# Substitutions in a minibinder against the arsenical resistance operon repressor

The target was the arsenical resistance operon repressor.

Target sequence: MLKPVQLFKILSDETRLAIIMLLRESGELCVCDICATTSESQPKISRHMAILRGAELVLDRREGKWVYYSLSPHMPAWAAETITTSWQCLREDVRKWLEKSACSSC

Starting binder: GVAVRSSNLYLPLIFNRRRRIFFITAYQPDGKPLAYRYPHRLSPPESDLEAVLRRLLAKVREELAAELGGSISREELERLLEEIAERFVAEQ

In silico complex, binder last:
Amino acid sequence: MLKPVQLFKILSDETRLAIIMLLRESGELCVCDICATTSESQPKISRHMAILRGAELVLDRREGKWVYYSLSPHMPAWAAETITTSWQCLREDVRKWLEKSACSSC
Amino acid sequence: GVAVRSSNLYLPLIFNRRRRIFFITAYQPDGKPLAYRYPHRLSPPESDLEAVLRRLLAKVREELAAELGGSISREELERLLEEIAERFVAEQ
């Protein structure tokens, strides 16, 4: 079972926190959107996603050749609520991040 | 986005305005999975978002009632889902 210290350690990274905030705002995003919005390379995003997936914070699904990520239904409610509260604090910044990004492939 | 909760459930609702898709996920206190049918998605082109949301919530109600059975009363589940709809409308 996910413990608070594990969640906070995982989210103390600026890129992983941004990914979680983007997913909370959008519902789901393809890997291309995540790379564009965070300005990070796909290999680096893939490593972060592996960490998030291993902690059961995100799920992936395939649609054709594209991979989409969303927040996992397997996290305990307190973690989901923590993510929502953090997102409320950052909502304006998250919206601006998404407005700056464009990905023509997805 | 709005979210509601009871002692047994936390239900955040996400509306993606660019894609016009609702996402809703039900979270339990201990993280037990409700079958991999979540997040529920509804991709409506309709202009009446409240009507679309209420159709989504009716489907979610049936699925949660089936999966949670006696863990949540039908009355409490109805209250939670009505609160989601009301709060979404208030934020528009």
């Amino acid at each position: 079972m996910l413990k608070p210290v594990q969640l906070f350690k995982i989210l103390s990274d600026e890129t992983r926190l941004a990914i979680i905030m983007l997913l909370r705002e959008s519902g789901e995003l393809c890997v291309c959107d995540i790379c564009a919005t965070t300005s990070e390379s796909q290999p680096k995003i893939s490593r972060h996603m592996a960490i998030l997936r291993g902690a059961e914070l995100v799920l992936d699904r395939r649609e054709g050749k594209w991979v989409y990520y969303s927040l996992s239904p397997h996290m305990p409610a307190w973690a989901a609520e923590t993510i929502t509260t953090s997102w409320q604090c950052l909502r304006e910044d998250v919206r601006k991040w998404l407005e700056k990004s464009a990905c023509s492939s997805c | 986005g709005v979210a509601v909760r009871s002692s047994n459930l936390y239900l955040p609702l996400i509306f993606n305005r660019r894609r016009r898709i609702f996402f809703i996920t039900a979270y339990q206190p201990d993280g037990k999975p409700l079958a991999y049918r979540y997040p529920h998605r509804l991709s409506p082109p309709e202009s009446d978002l409240e009507a679309v949301l209420r159709r989504l919530l009716a489907k979610v109600r049936e699925e949660l009632a089936a999966e949670l059975g006696g863990s949540i009363s039908r009355e409490e589940l109805e209250r939670l889902l009505e609160e989601i709809a009301e709060r979404f409308v208030a934020e528009q």

All structures and binding outcomes were predictions drawn from modelled interfaces, not measurements.

## Serine in place of Tyr27

With serine in place of Tyr27, the running best, here the starting design, was predicted to remain the better binder. The tyrosine had lain against target Pro73, Met75, Ala77 and Ala80 and hydrogen-bonded to the Ser72 backbone. Serine bonded to the Met75 backbone but rested only against Ala77, suggesting that a hydrogen bond could not replace the ring's nonpolar coverage.

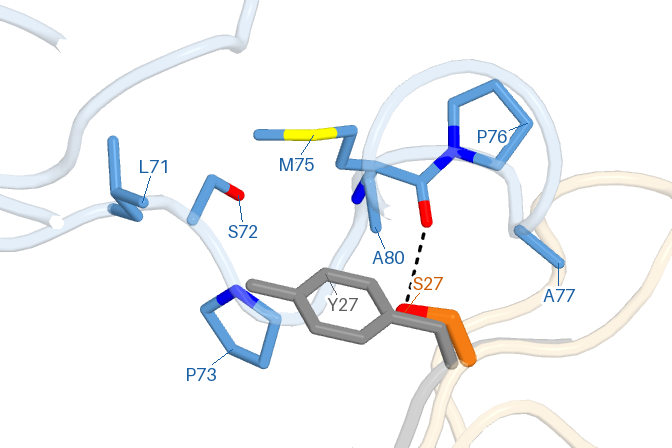
Serine (orange) in place of Tyr27 (gray), with target residues including Pro73, Met75 and Ala77 in blue. Each close-up shows one of several predicted models, with close polar atoms joined by dashes; the text counts only contacts that most of the models share.

## Asparagine in place of Phe23

The variant with asparagine in place of Phe23 was modelled as a compromised binder. Phenylalanine had covered target Gly27 and Glu28, whereas asparagine only grazed Gly27. Glycine leaves its backbone accessible, which probably suited a flat ring better than a small polar amide.

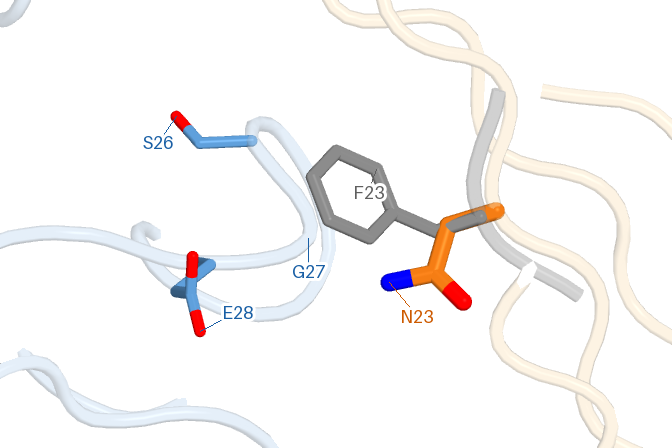
Asparagine in place of Phe23, beside target Gly27 and Glu28.

## Arginine in place of Tyr10

Arginine in place of Tyr10 amounted to a large predicted loss for binding. Tyrosine had packed against target Ala80 and Glu81 and hydrogen-bonded to Thr84. Arginine offered only a salt bridge to Glu81, apparently poor compensation for that fit against the helix.

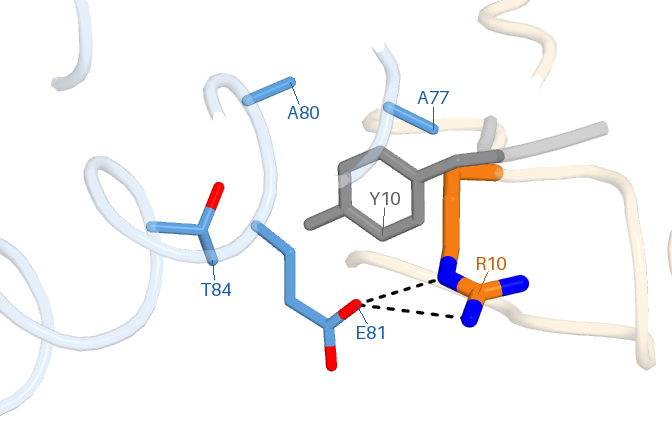
Arginine in place of Tyr10, beside target Ala80, Glu81 and Thr84.

## Leucine in place of Gly31

Leucine in place of Gly31 left the running best far ahead in predicted binding. The loop glycine had brushed target His74 and Pro76, and the variant could not be placed reliably. The loop may have needed glycine's small size or backbone freedom.

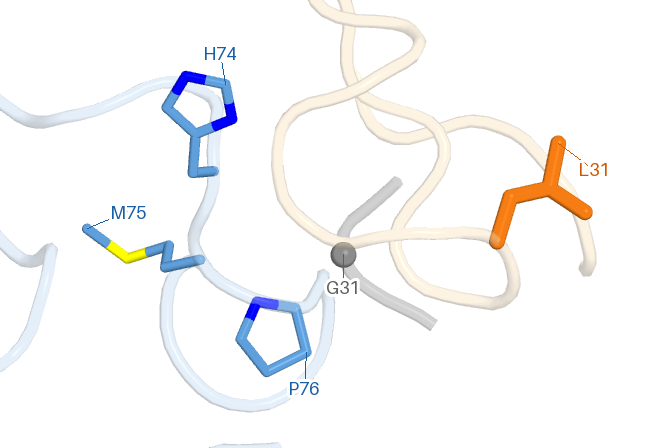
Leucine in place of Gly31, overlaid on the earlier pose near target His74 and Pro76.

## Tryptophan in place of Gly1

Tryptophan in place of Gly1 gave a severely compromised binder in the model. Glycine had lightly touched target Trp87 and Arg91; tryptophan instead met Leu71 and Ala80, bonding to the Leu71 backbone in a shifted pose. Binder Pro12 and Asn16 gained contacts, but Arg5 lost its salt bridge to target Glu81 and Tyr10 its helix packing. Accommodating the indole seemingly cost more than it returned.

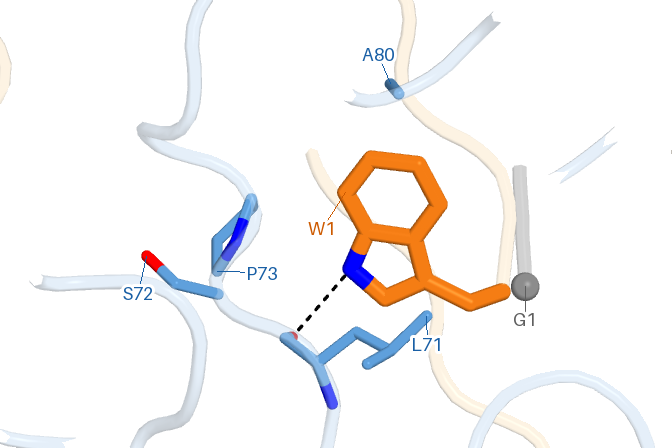
Tryptophan in place of Gly1 near target Leu71 and Ala80, with the old binder overlaid on the new pose.

## Tryptophan in place of Tyr10

Tryptophan in place of Tyr10 was a large loss for computed binding. It lay against target Ala80, Glu81 and Thr84, but the hydrogen bond to Thr84 disappeared, as did the backbone bond between binder Gln28 and target Ala77. An aromatic ring alone therefore appeared insufficient.

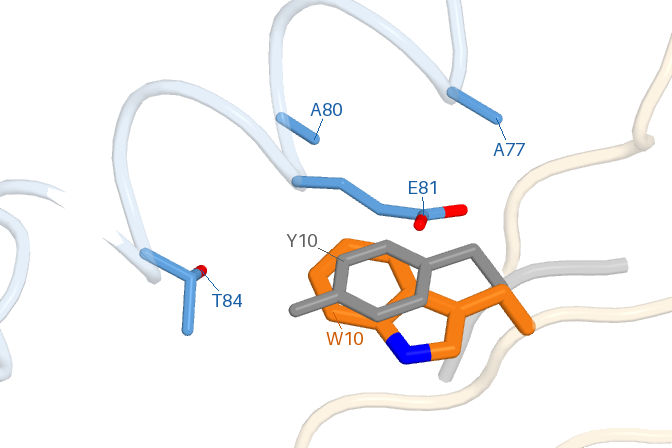
Tryptophan in place of Tyr10, beside target Ala80, Glu81 and Thr84.

## Arginine in place of Pro39

With arginine in place of Pro39, the running best was predicted to be outperformed, and the substitution was carried forward. Proline had made no lasting target contact. Arginine approached the like-charged target Arg61, while binder Arg19 gained contact with target Tyr68. These contacts did not clearly explain the gain; removing proline, which lacks a backbone amide hydrogen, may have benefited the strand.

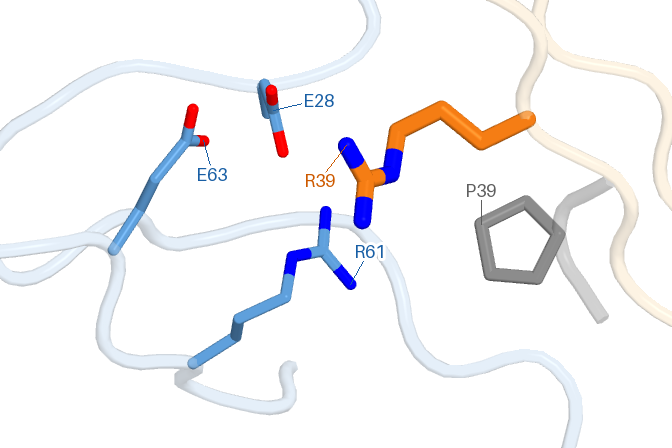
Arginine in place of Pro39 near target Glu28, Arg61 and Glu63, with the old binder overlaid on the new pose.

## Lysine in place of Tyr10

The variant with lysine in place of Tyr10 was modelled as a much poorer binder and had no reliable placement. A flexible cation presumably could reproduce neither the ring's packing against target Ala80 and Glu81 nor the bond to Thr84.

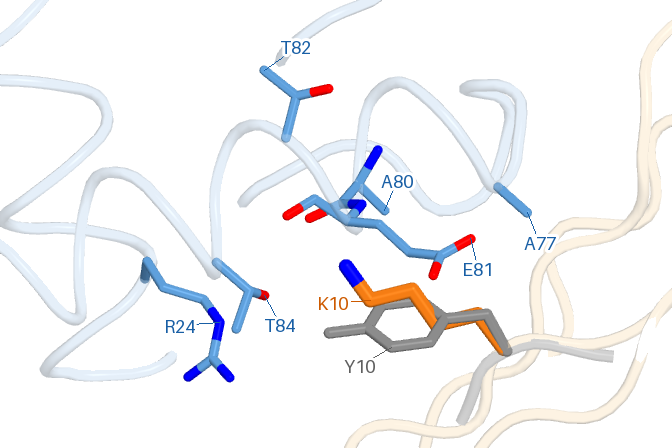
Lysine in place of Tyr10, overlaid on the earlier pose near target Ala80, Glu81 and Thr84.

## Glycine in place of Ala35

Glycine in place of Ala35 was a predicted gain for binding and joined the running best. Alanine had rested against target His74, whereas glycine only skimmed Pro73 and His74. Reduced contact did not explain the improvement, although a more flexible loop may have settled more easily.

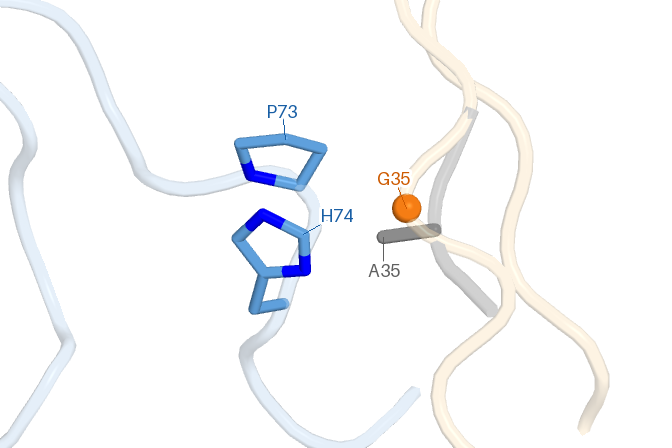
Glycine in place of Ala35, beside target Pro73 and His74.

## Arginine in place of Tyr10, threonine in place of Phe23

Against arginine in place of Tyr10 with threonine in place of Phe23, the running best was predicted to bind far better. In a different pose, arginine hydrogen-bonded to target His74 instead of engaging Ala80, Glu81 and Thr84, and threonine lost the contacts with target Gly27 and Glu28. Both rings had probably helped position the binder.

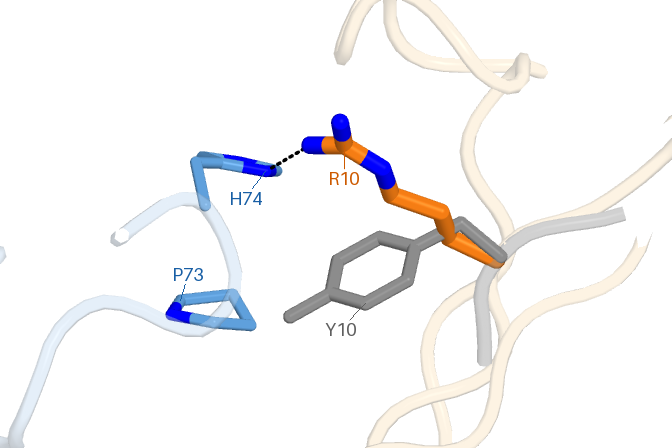
Arginine in place of Tyr10 near target Pro73 and His74, with the old binder overlaid on the new pose.

## Tyrosine in place of Gly1, lysine in place of Arg39

Tyrosine in place of Gly1 with lysine in place of Arg39 yielded a much weaker predicted binder. The pose changed, with tyrosine against target Leu71. In the running best, Arg39 had formed salt bridges with target Glu28 and Glu63, but lysine held no stable contact. The result echoed the earlier bulky residue at position 1, although either substitution could have been responsible.

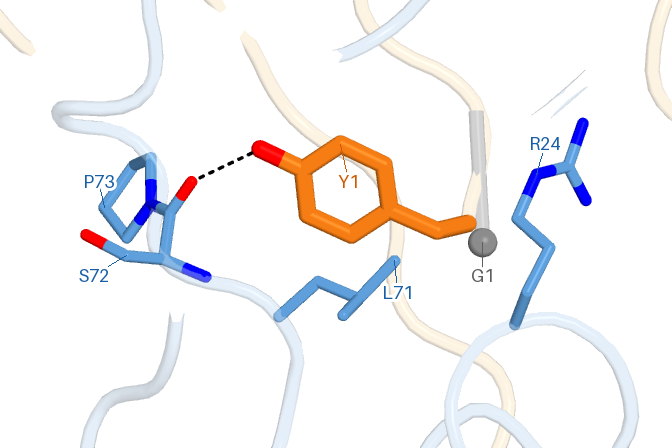
Tyrosine in place of Gly1 near target Arg24 and Leu71, with the old binder overlaid on the new pose.

## Glutamate in place of Pro12, threonine in place of Pro29

Glutamate in place of Pro12 with threonine in place of Pro29 was a gain for computed binding, and both were kept. The prolines had scarcely reached target Arg24 and Ala77, respectively. Glutamate lay along Arg24, formed a salt bridge with it and hydrogen-bonded to target Thr84, while threonine settled against Ala77. Together these apparently outweighed the lost bond between binder Tyr27 and target Ser72.

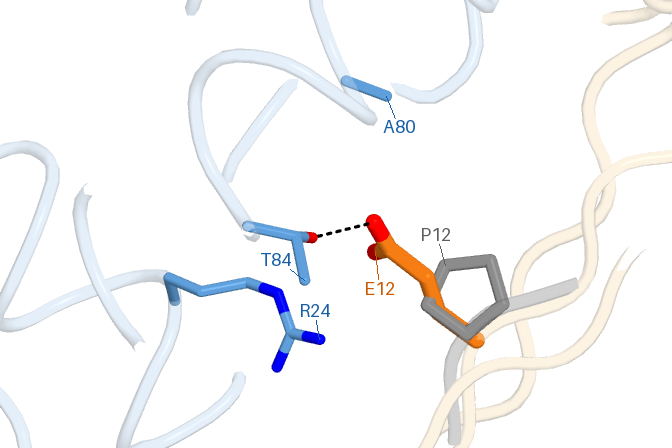
Glutamate in place of Pro12, beside target Arg24 and Thr84.

## Leucine in place of Arg41

With leucine in place of Arg41, the running best was roughly matched in predicted binding and stayed unchanged. Leucine gave up the salt bridge to target Glu63 and made no lasting contact, suggesting that this ion pair contributed little.

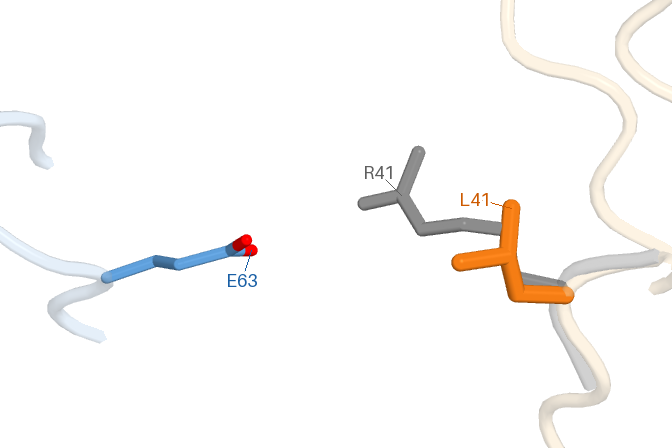
Leucine in place of Arg41, near target Glu63.

## Isoleucine in place of Arg18, arginine in place of Gly35

The variant with isoleucine in place of Arg18 and arginine in place of Gly35 was modelled as a compromised binder. Isoleucine forfeited a salt bridge to target Asp33. Gly35 had by then formed a backbone hydrogen bond with target Pro73, which arginine exchanged for packing and a hydrogen bond at His74. Either loss could have mattered.

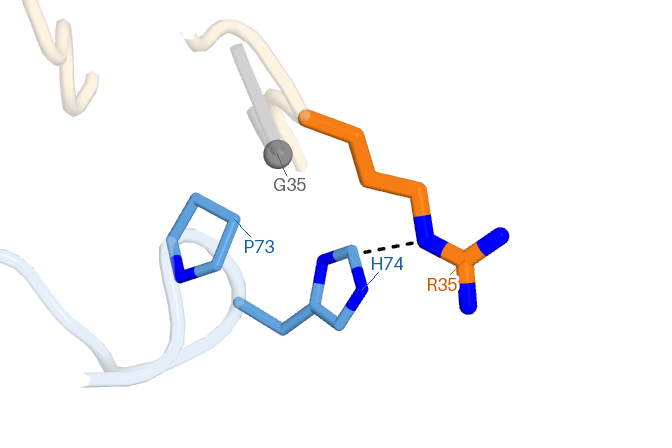
Arginine in place of Gly35, beside target Pro73 and His74.

## Aspartate in place of Glu62

Aspartate in place of Glu62 made essentially no difference to predicted binding and was not kept. Neither acid engaged the target from this binder helix, and the charge was conserved.

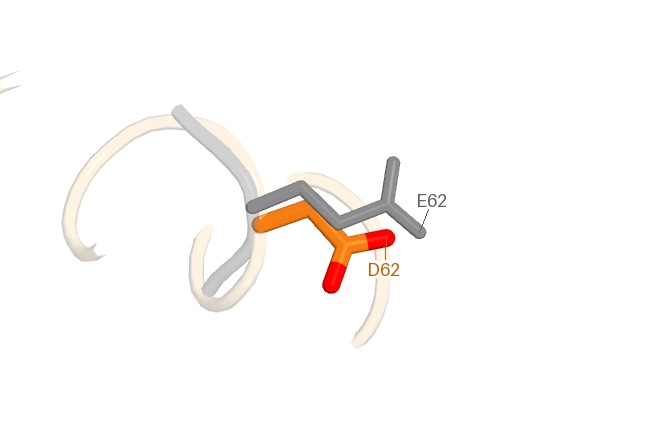
Aspartate in place of Glu62, with no target residue close enough to draw.

## Phenylalanine in place of Glu12

Phenylalanine in place of Glu12 left the running best as the better predicted binder. The ring contacted target Arg24 and Ala80 but lost the salt bridge and the bond to Thr84. Binder Tyr27 regained its bond to target Ser72, while binder Arg39 lost its packing against target Arg61. Polar complementarity seemed to matter more here than bulk.

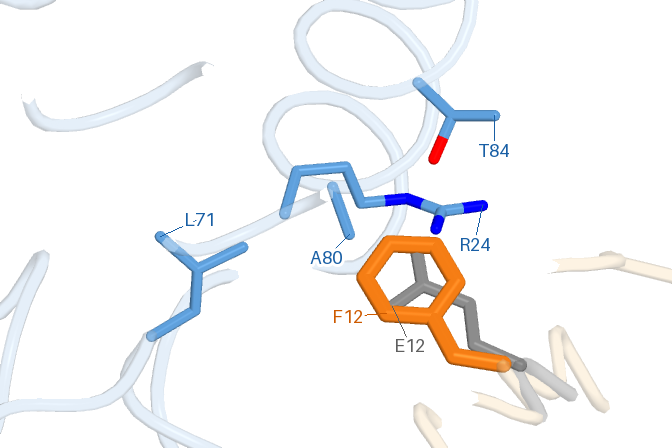
Phenylalanine in place of Glu12, beside target Arg24, Ala80 and Thr84.

## The final design and the target's preferences

The overall best carried glutamate in place of Pro12, threonine in place of Pro29, glycine in place of Ala35 and arginine in place of Pro39. It was predicted to bind far better than the start.

Final binder: GVAVRSSNLYLELIFNRRRRIFFITAYQTDGKPLGYRYRHRLSPPESDLEAVLRRLLAKVREELAAELGGSISREELERLLEEIAERFVAEQ

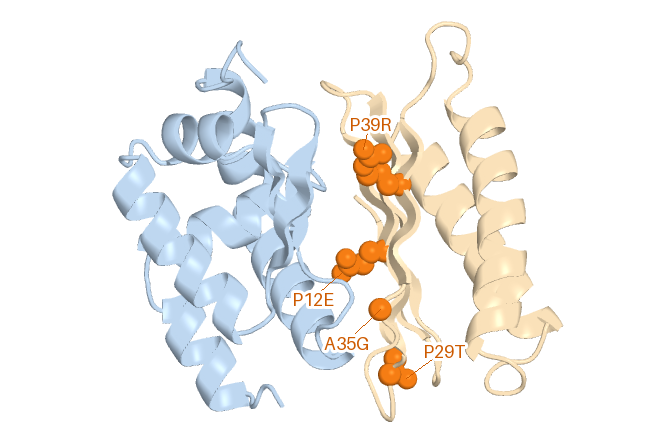
The final complex, with the target pale blue, the binder pale orange and side chains differing from the start as orange spheres.

The predictions favored an interface carried by aromatic binder residues: Tyr10 against target Ala80, Glu81 and Thr84, Phe23 over target Gly27 and Glu28, and Tyr27 across target Pro73, Met75, Ala77 and Ala80. Around these, they preferred glutamate at binder position 12, facing target Arg24, arginine at 39, and glycine at 1, 31 and 35. Threonine at 29 was never tested alone, and positions 41 and 62 tolerated the substitutions tried. The predictions disfavored small polar residues at 23 and 27, cations or tryptophan at 10, phenylalanine at 12, and bulky side chains at 1 and 31.